Designing a minibinder against the Clostridium phage XkdN-like protein

The surface that the binder covered on the Clostridium phage XkdN-like protein was made of helices, a short stretch of strand and a loop near the end of the chain. It offered charged side chains, aromatic rings and backbone groups available for hydrogen bonding. The binder was a helical protein of 88 residues. All structures and binding outcomes here were predicted, and none was measured.

Target sequence: MKKLNEEQQAQLASKEEDILAKLMGEEIEAPKGKARLERLGIQLELKGLTGDELSRIRKECTRKRKIRGVWEEKLDNAEYDAGVIIAATTNFNWNNTQLLAKYELSEGKQFIIKKLLAGEKNALVESILQLSGFGEDVEVTEDDIKN

Starting binder: SDYDFSKDESPRALGRFLLAEFLRILGLKDPKSEAYQQLRAAALGPRTVESVFYSLYAFLPYRPPDDPAVPEAFRLAQRLHREWKRRQ

Co-folded model of the target and the binder:
């Protein structure tokens, strides 16, 4: 998203009733994008993920293990990245049973981990994070605080 | 610390700077550790400035969920990302 010009800045809702009207008036939908996996000859349609969705995926991929008598939580990084890709893909179910049967897999995360090239997985995750607003230009101005 | 895009806008130079800063902020001292190696790959592997930032954003969730250094590292990356975008 590029910076707003002066006219657009003057049109931003800043009073409570105007903010409410904006939030009530339109469906709030995640940003959408496309990613081509040319090696595989496919195009994925992707959506951005909310912080709540990312947190849920992280929890699902975190394992407890005992190290020297102390319980620790360890994120399975590969499962997390695969979970992000699955949650963001809108035009294909990675848990398709025909796919899993062909490759003798139990879940779609395994296909992503075992069959995508590392660079393909990285590119998908990076695109999804971009759609998820991580690079969004949200400027916070410090008004002068003299005291 | 700060990074001066007017002197070098290459993804490699940015990646080296952010690698050093992330190592310091996150307290990663063992080059043989998985976390260190993953961070190094995330910072130095990308071929564009945008990909450096998003690769690092993808790395940070690998840290323990309560690591207080993660928000600091994230804010540094976001600030530099914003500065780079402004110059484009």
């Amino acid at each position: 998203m590029k910076k707003l010009n002066e006219e657009q800045q003057a049109q931003l809702a800043s009073k409570e009733e105007d903010i409410l009207a904006k939030l009530m008036g339109e469906e709030i939908e995640a940003p959408k994008g496309k990613a081509r996996l040319e090696r595989l000859g496919i195009q994925l349609e992707l959506k951005g993920l909310t912080g709540d969705e990312l947190s849920r995926i992280r929890k699902e991929c975190t394992r407890k293990r005992k190290i020297r008598g102390v319980w620790e939580e360890k994120l399975d990084n590969a499962e997390y990245d695969a979970g992000v890709i699955i949650a963001a893909t809108t035009n294909f179910n990675w848990n398709n049973t025909q796919l899993l049967a062909k490759y003798e897999l139990s879940e779609g995360k395994q296909f992503i981990i075992k069959k995508l090239l590392a660079g393909e997985k990285n590119a998908l995750v990076e695109s999804i994070l971009q759609l998820s607003g991580f690079g969004e230009d949200v400027e916070v101005t410090e008004d002068d605080i003299k005291n | 610390s700060d990074y001066d895009f007017s002197k070098d806008e290459s993804p490699r130079a940015l990646g080296r700077f952010l690698l050093a800063e992330f190592l310091r902020i996150l307290g990663l001292k063992d080059p043989k550790s998985e976390a260190y190696q993953q961070l190094r790959a995330a910072a130095l592997g990308p071929r564009t400035v945008e990909s450096v930032f998003y690769s690092l954003y993808a790395f940070l969730p690998y840290r323990p969920p309560d690591d207080p250094a993660v928000p600091e590292a994230f804010r540094l990356a976001q600030r530099l990302h914003r500065e780079w975008k402004r110059r484009q």

At the start, binder helix 3 set Y54 and Y57 against the region around target F134, while binder P61 and Y62 lay by target R58, N77, Y80 and D81. Helix 2 made polar contacts with target K74 and N77, and helix 4 followed the target loop from F134 to D137. Each variant carried one or more replacements in the binder and was built from, and compared with, the best design so far.

1. Judged against the starting design, Y62F/R86N conferred greatly diminished predicted binding and was dropped. Y62, in helix 3, had packed against target N77 and D81 and hydrogen-bonded to D81, whereas R86, in helix 4, only grazed target K3. The variant could not be placed reliably on the target. Loss of the tyrosine hydroxyl was a plausible cause, although the two replacements were not separated.

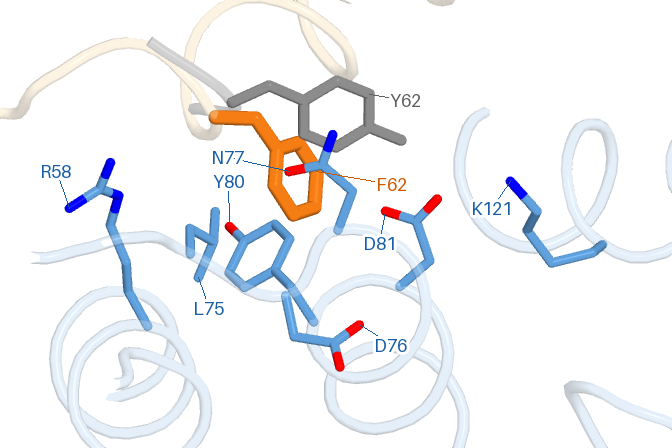
Y62F laid onto the earlier design's pose near target N77, Y80 and D81, with the old side chain gray, the new one orange and target residues blue. Throughout, dashed lines are the polar contacts of just the one model drawn; only those that persist from model to model count as bonds in the text.

2. Versus the starting design, P61Y was predicted to bind worse and was set aside. P61, at the end of helix 3, had rested against target Y80 and made a backbone hydrogen bond to target R58. With tyrosine, no dependable binding arrangement emerged, perhaps because the large ring did not fit this space.

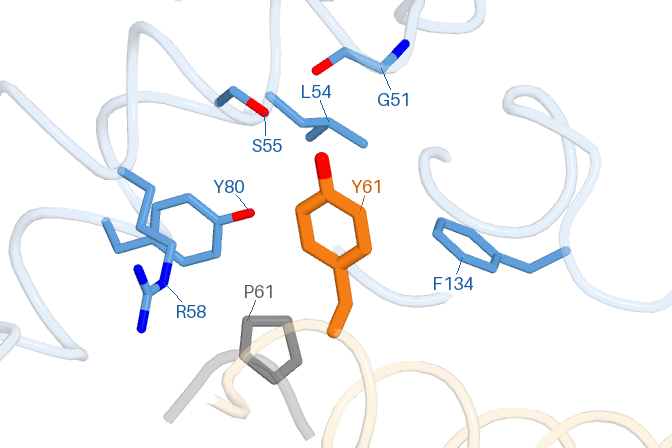
P61Y, shown with target L54, R58, Y80 and F134.

3. In the calculations, Q38E/Y62R appeared to compromise binding, and it was not kept. Q38, in helix 2, had hydrogen-bonded to target N77, which binder Y62 also touched. Both replacements put charges where neutral groups had served, but the variant's position was too uncertain to show which mattered.

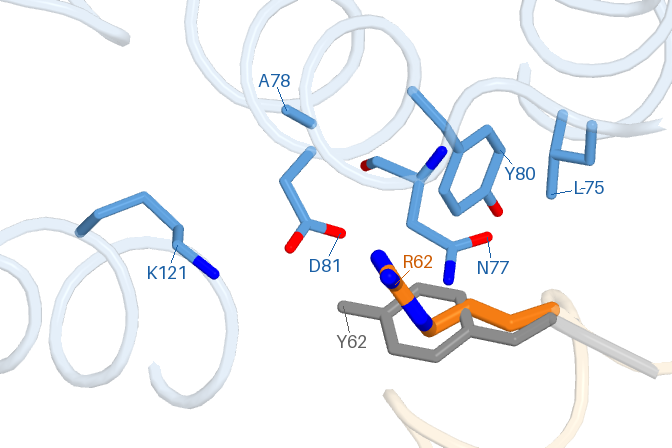
Y62R laid onto the earlier design's pose, beside target L75, N77, Y80 and D81.

4. The E50K form of the binder was predicted to grip the target far more tightly, and it became the best design so far. The glutamate in helix 3 had made no lasting contact, whereas lysine hydrogen-bonded to target Q130. The charge reversal may also have suited a surface that carried acidic residues such as target E126.

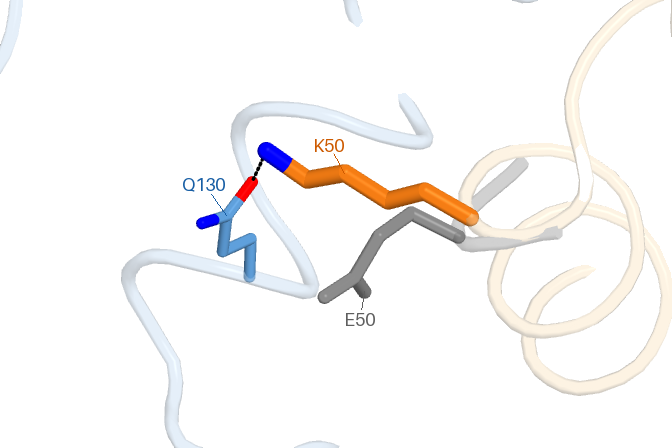
E50K, shown with target Q130.

5. For G45R, the computed consequence for complex formation was little or no difference, so the E50K design stayed in place. Glycine, in helix 2, had no steady partner, and arginine reached over to lie against target N122. An added contact did not necessarily bring an advantage, possibly because restraining a flexible side chain has its own cost.

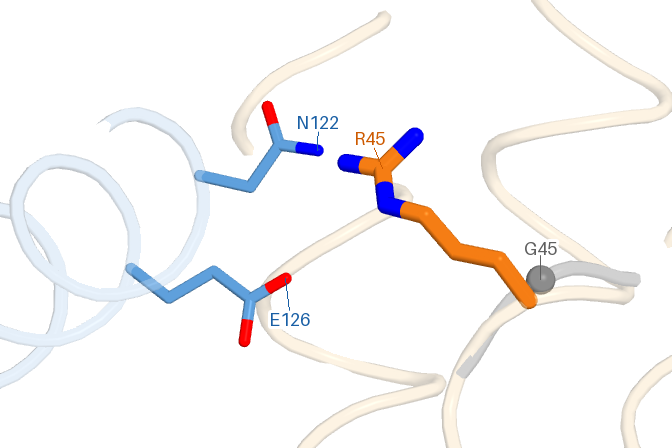
G45R, shown with target N122 and E126.

6. For Q38Y, the predicted call was far worse, and glutamine was retained. Its amide had hydrogen-bonded to target N77, and with tyrosine the binder had no well-defined position. This single replacement suggested that the site suited a slim polar side chain better than a bulky ring, even one bearing a hydroxyl.

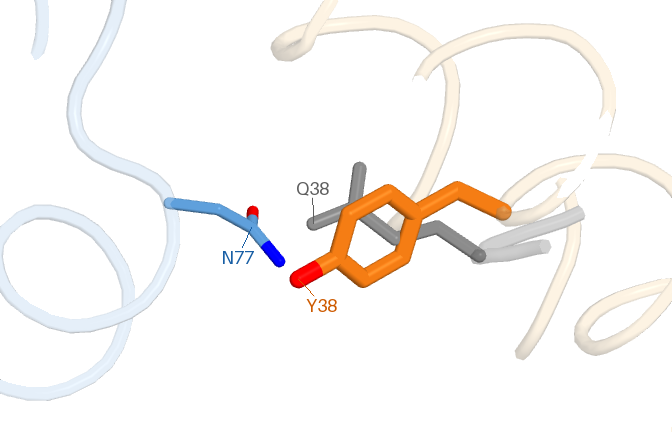
Q38Y, shown with target N77.

7. Judged against the best design so far, Y57K/P65N conferred much weaker modelled binding and was discarded. Y57, in helix 3, had packed against target F134, and P65, in the following loop, against target R58. No trustworthy complex was obtained. Exchanging rings for flexible polar side chains could have cost packing at either site.

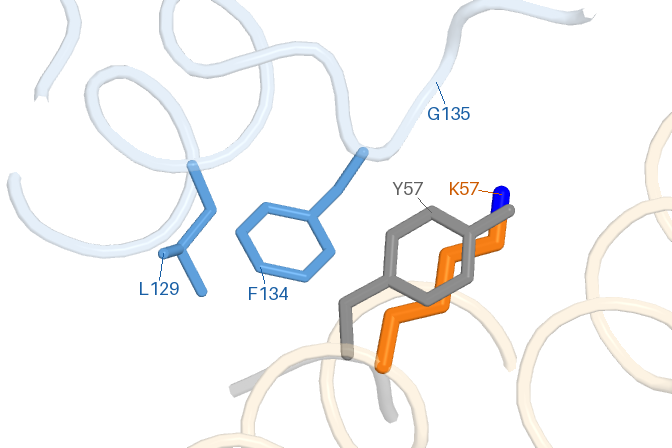
Y57K, shown with target L129, F134 and G135.

8. Versus the best design so far, G45R/F74M was expected to bind better, and both replacements were carried forward with E50K. R45 only brushed target N122. In helix 4, M74 packed against target F134 as phenylalanine had, while binder Y54 lost its contact with that ring. Since G45R alone had been neutral, F74M was the likelier source of the gain. Flexible methionine may have fitted the ring more comfortably, though the contacts did not establish this.

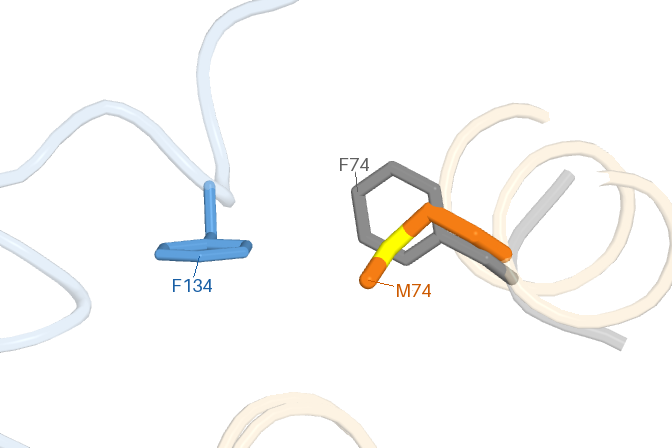
F74M, shown with target F134.

9. In the predictions, R45L/Y54S appeared to compromise binding severely, and it was dropped. R45 had been marginal, but Y54 had lain across target E126, L129, Q130 and G135 and hydrogen-bonded to the G135 backbone. The variant had no reliable placement. Serine is too short to span that surface, which made it the more plausible cause, although it was not tested alone.

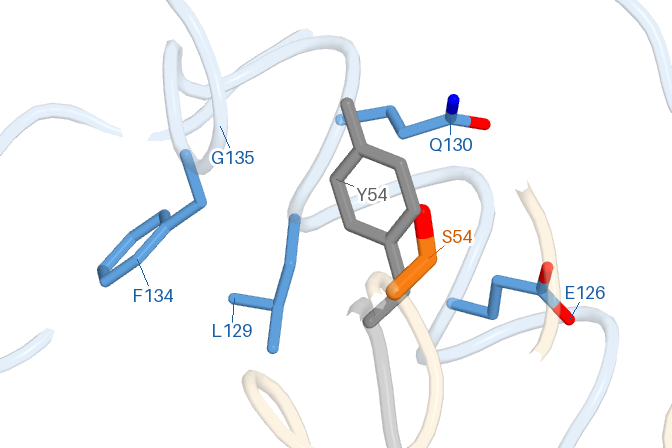
Y54S, shown with target E126, L129, Q130, F134 and G135.

10. The Y57N/R82F form was modelled as gripping the target far less tightly and was not kept. Y57 had touched target F134, and R82, in helix 4, had packed against target D137 and formed a salt bridge with it. Asparagine offers less packing surface, and phenylalanine cannot pair with a charge. Either loss could have mattered, and the modelled complex was too uncertain to distinguish them.

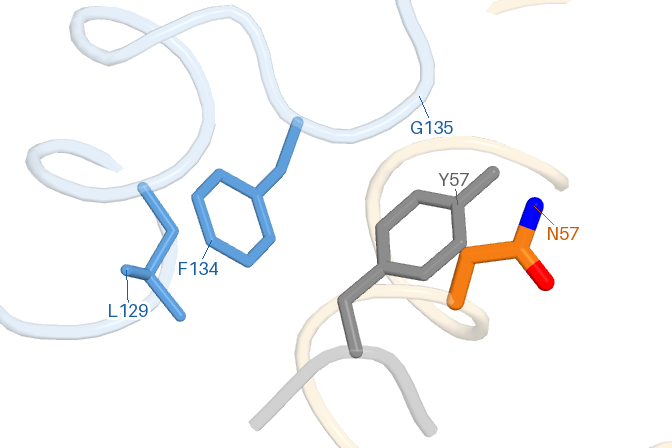
Y57N, shown with target L129, F134 and G135.

11. For P65I, the predicted consequence for complex formation was a large loss, so proline stayed. Isoleucine still lay against target R58. Elsewhere, binder Y54 regained contact with target F134, while binder Q78 lost its hydrogen bond to that residue's backbone. These shifts hardly explained so large an effect. Proline restricts the backbone and may have held the binder loop in a useful shape.

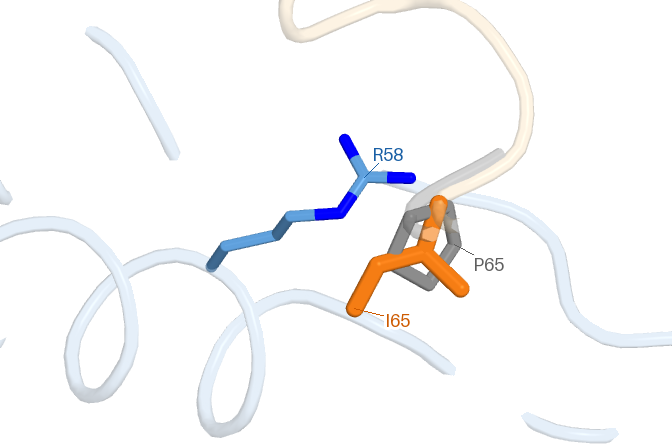
P65I, shown with target R58.

12. For K50Q/K85N, the computed call was far worse, and both lysines were retained. Q50 lost the hydrogen bond to target Q130, while N85, in helix 4, preserved the one to the backbone of target G135. Binder Y54 moved its hydrogen bond from that backbone to the backbone of target F134 and packed against F134, binder Q78 lost its bond there, and binder H81 came against target G135. Removing positive charges from beside an acidic surface may have contributed along with this rearrangement.

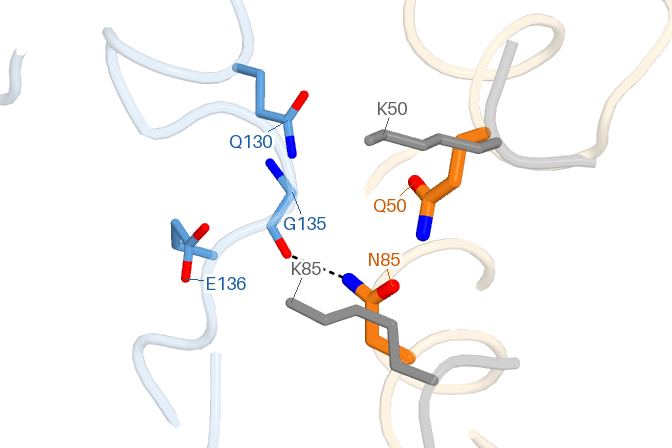
K50Q and K85N, shown with target Q130, G135 and E136.

13. Judged against the best design so far, P61L/R63Q conferred improved predicted binding, and both replacements were carried forward. L61 kept the backbone hydrogen bond to target R58 and the contact with target Y80, and also reached target L129 and F134. Q63, in the loop, bonded to target R58 through its backbone as arginine had. Binder Y62 gained its own backbone bond to R58 and packing against target L75 and Y80. Leucine plausibly filled a hydrophobic space, but its share of the gain was not isolated.

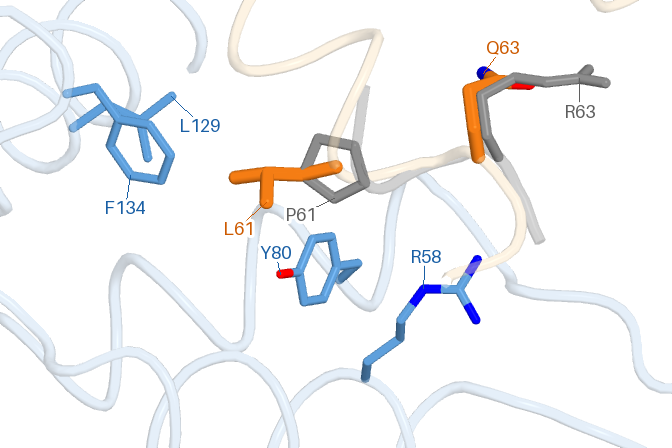
P61L and R63Q, shown with target R58, Y80, L129 and F134.

14. Versus the best design so far, E34A/L61E was predicted to bind worse and was set aside. Alanine removed the salt bridge from helix 2 to target K74. E61 gained a salt bridge with target R58 and a hydrogen bond to target Y80, and still touched Y80 and F134, but lost target L129. The new polar bonds apparently did not repay the missing bridge, the cost of a charge among hydrophobic groups, or both.

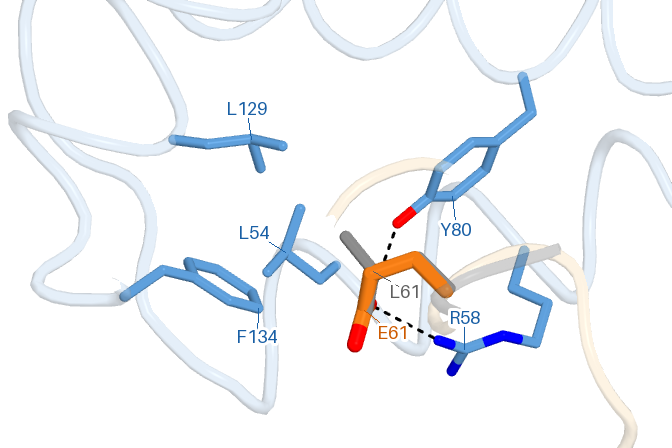
L61E, shown with target R58, Y80, L129 and F134.

15. As modelled, Y62R/Q63F appeared to compromise binding greatly, and it was discarded. R62 still packed against target L75, N77 and Y80 and made a salt bridge with target D81 in place of tyrosine's hydrogen bond, but lost the backbone bond to target R58. F63 kept its own backbone bond to R58. A charge pair seemed a poor substitute for the tyrosine, though F63 may also have contributed.

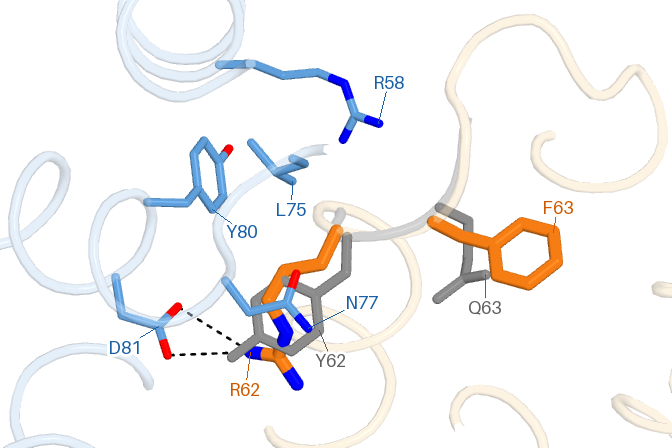
Y62R and Q63F, shown with target R58, L75, N77, Y80 and D81.

16. The E34F/K50M form was expected to grip the target less tightly and was dropped. F34 gave up the salt bridge with target K74 and merely grazed target N77. M50 gave up the hydrogen bond to target Q130, making only glancing contact with it and with target E126. At both positions a nonpolar side chain had displaced a specific polar interaction, probably with too little packing in return.

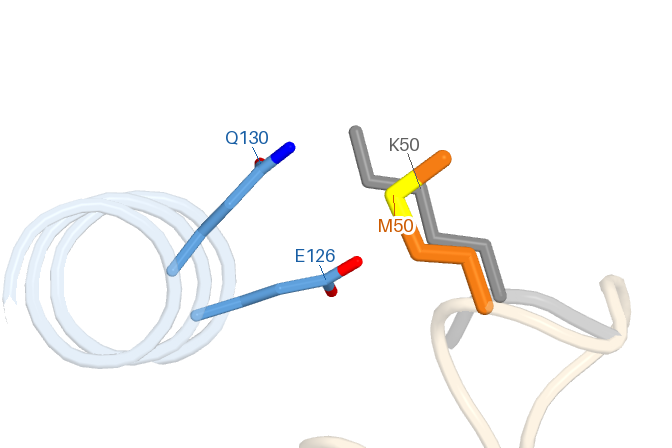
K50M, shown with target E126 and Q130.

17. For Y54M/Q63K, the modelled consequence for complex formation was a large loss, and neither replacement was kept. M54 still lay against target E126, L129 and Q130, but lacked the hydrogen bond to the backbone of target G135. K63 preserved the backbone bond to target R58. The contacts pointed toward a need for tyrosine's rigid ring and hydroxyl, without excluding an effect of the lysine.

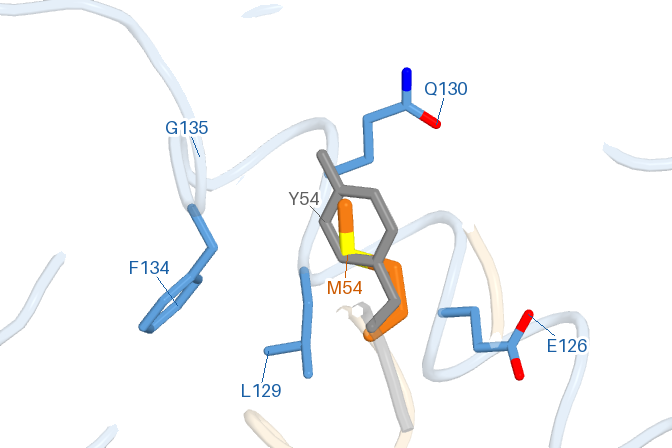
Y54M, shown with target E126, L129, Q130, F134 and G135.

18. For L61P/Y62R, the predicted call was far worse, and the variant was not kept. Proline retained the backbone bond to target R58 but lost leucine's packing against target Y80, L129 and F134. R62 formed a salt bridge with target D81 and kept its contacts with target R58, L75 and N77, but no longer touched Y80. The thinner hydrophobic contact across both positions probably outweighed the new charge pair.

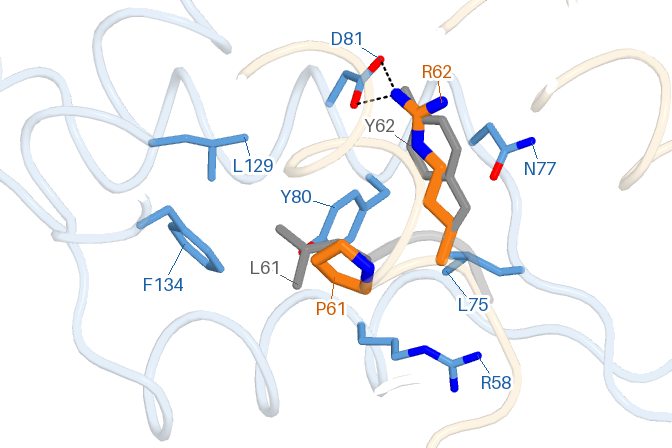
L61P and Y62R, shown with target R58, Y80, D81, L129 and F134.

The best design overall was variant 13, which differed from the start by G45R/E50K/P61L/R63Q/F74M. It was predicted to bind far better than the starting design, and its interface was modelled with confidence.

Final binder: SDYDFSKDESPRALGRFLLAEFLRILGLKDPKSEAYQQLRAAALRPRTVKSVFYSLYAFLLYQPPDDPAVPEAMRLAQRLHREWKRRQ

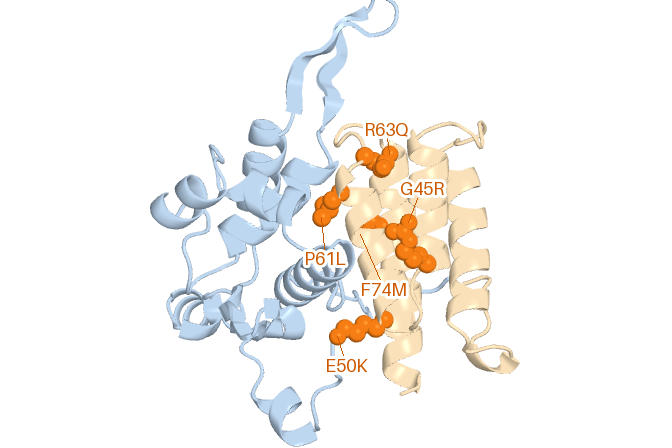
The whole final complex, with the target pale blue, the binder pale orange and the side chains that differ from the start as orange spheres.

For this target, the predictions favored an interface carried by binder helix 3. They preferred tyrosine at positions 54 and 62, where it combined packing with a hydrogen bond to target G135 or D81, respectively. Around target F134 they favored the hydrophobic surfaces of binder Y57, L61 and M74, although the support for all these choices came mostly from paired replacements. The clearest single gain was lysine at position 50, facing target Q130.

Around that core, the favored design kept an acid at binder position 34 for target K74, glutamine at 38 for target N77, serine at 51 for target E126 and proline at 65 against target R58. Binder Q78, R82 and K85 supplied hydrogen bonds and positive charges to the target loop from F134 to D137. Binder position 45 accepted glycine or arginine, and position 63 made its contact through the backbone. The predictions argued against tyrosine at 38 or 61 and isoleucine at 65, and against variants that replaced the interface tyrosines or exchanged charged contacts for nonpolar ones. Every variant with arginine at 62 fared worse, even when it formed a salt bridge with the target.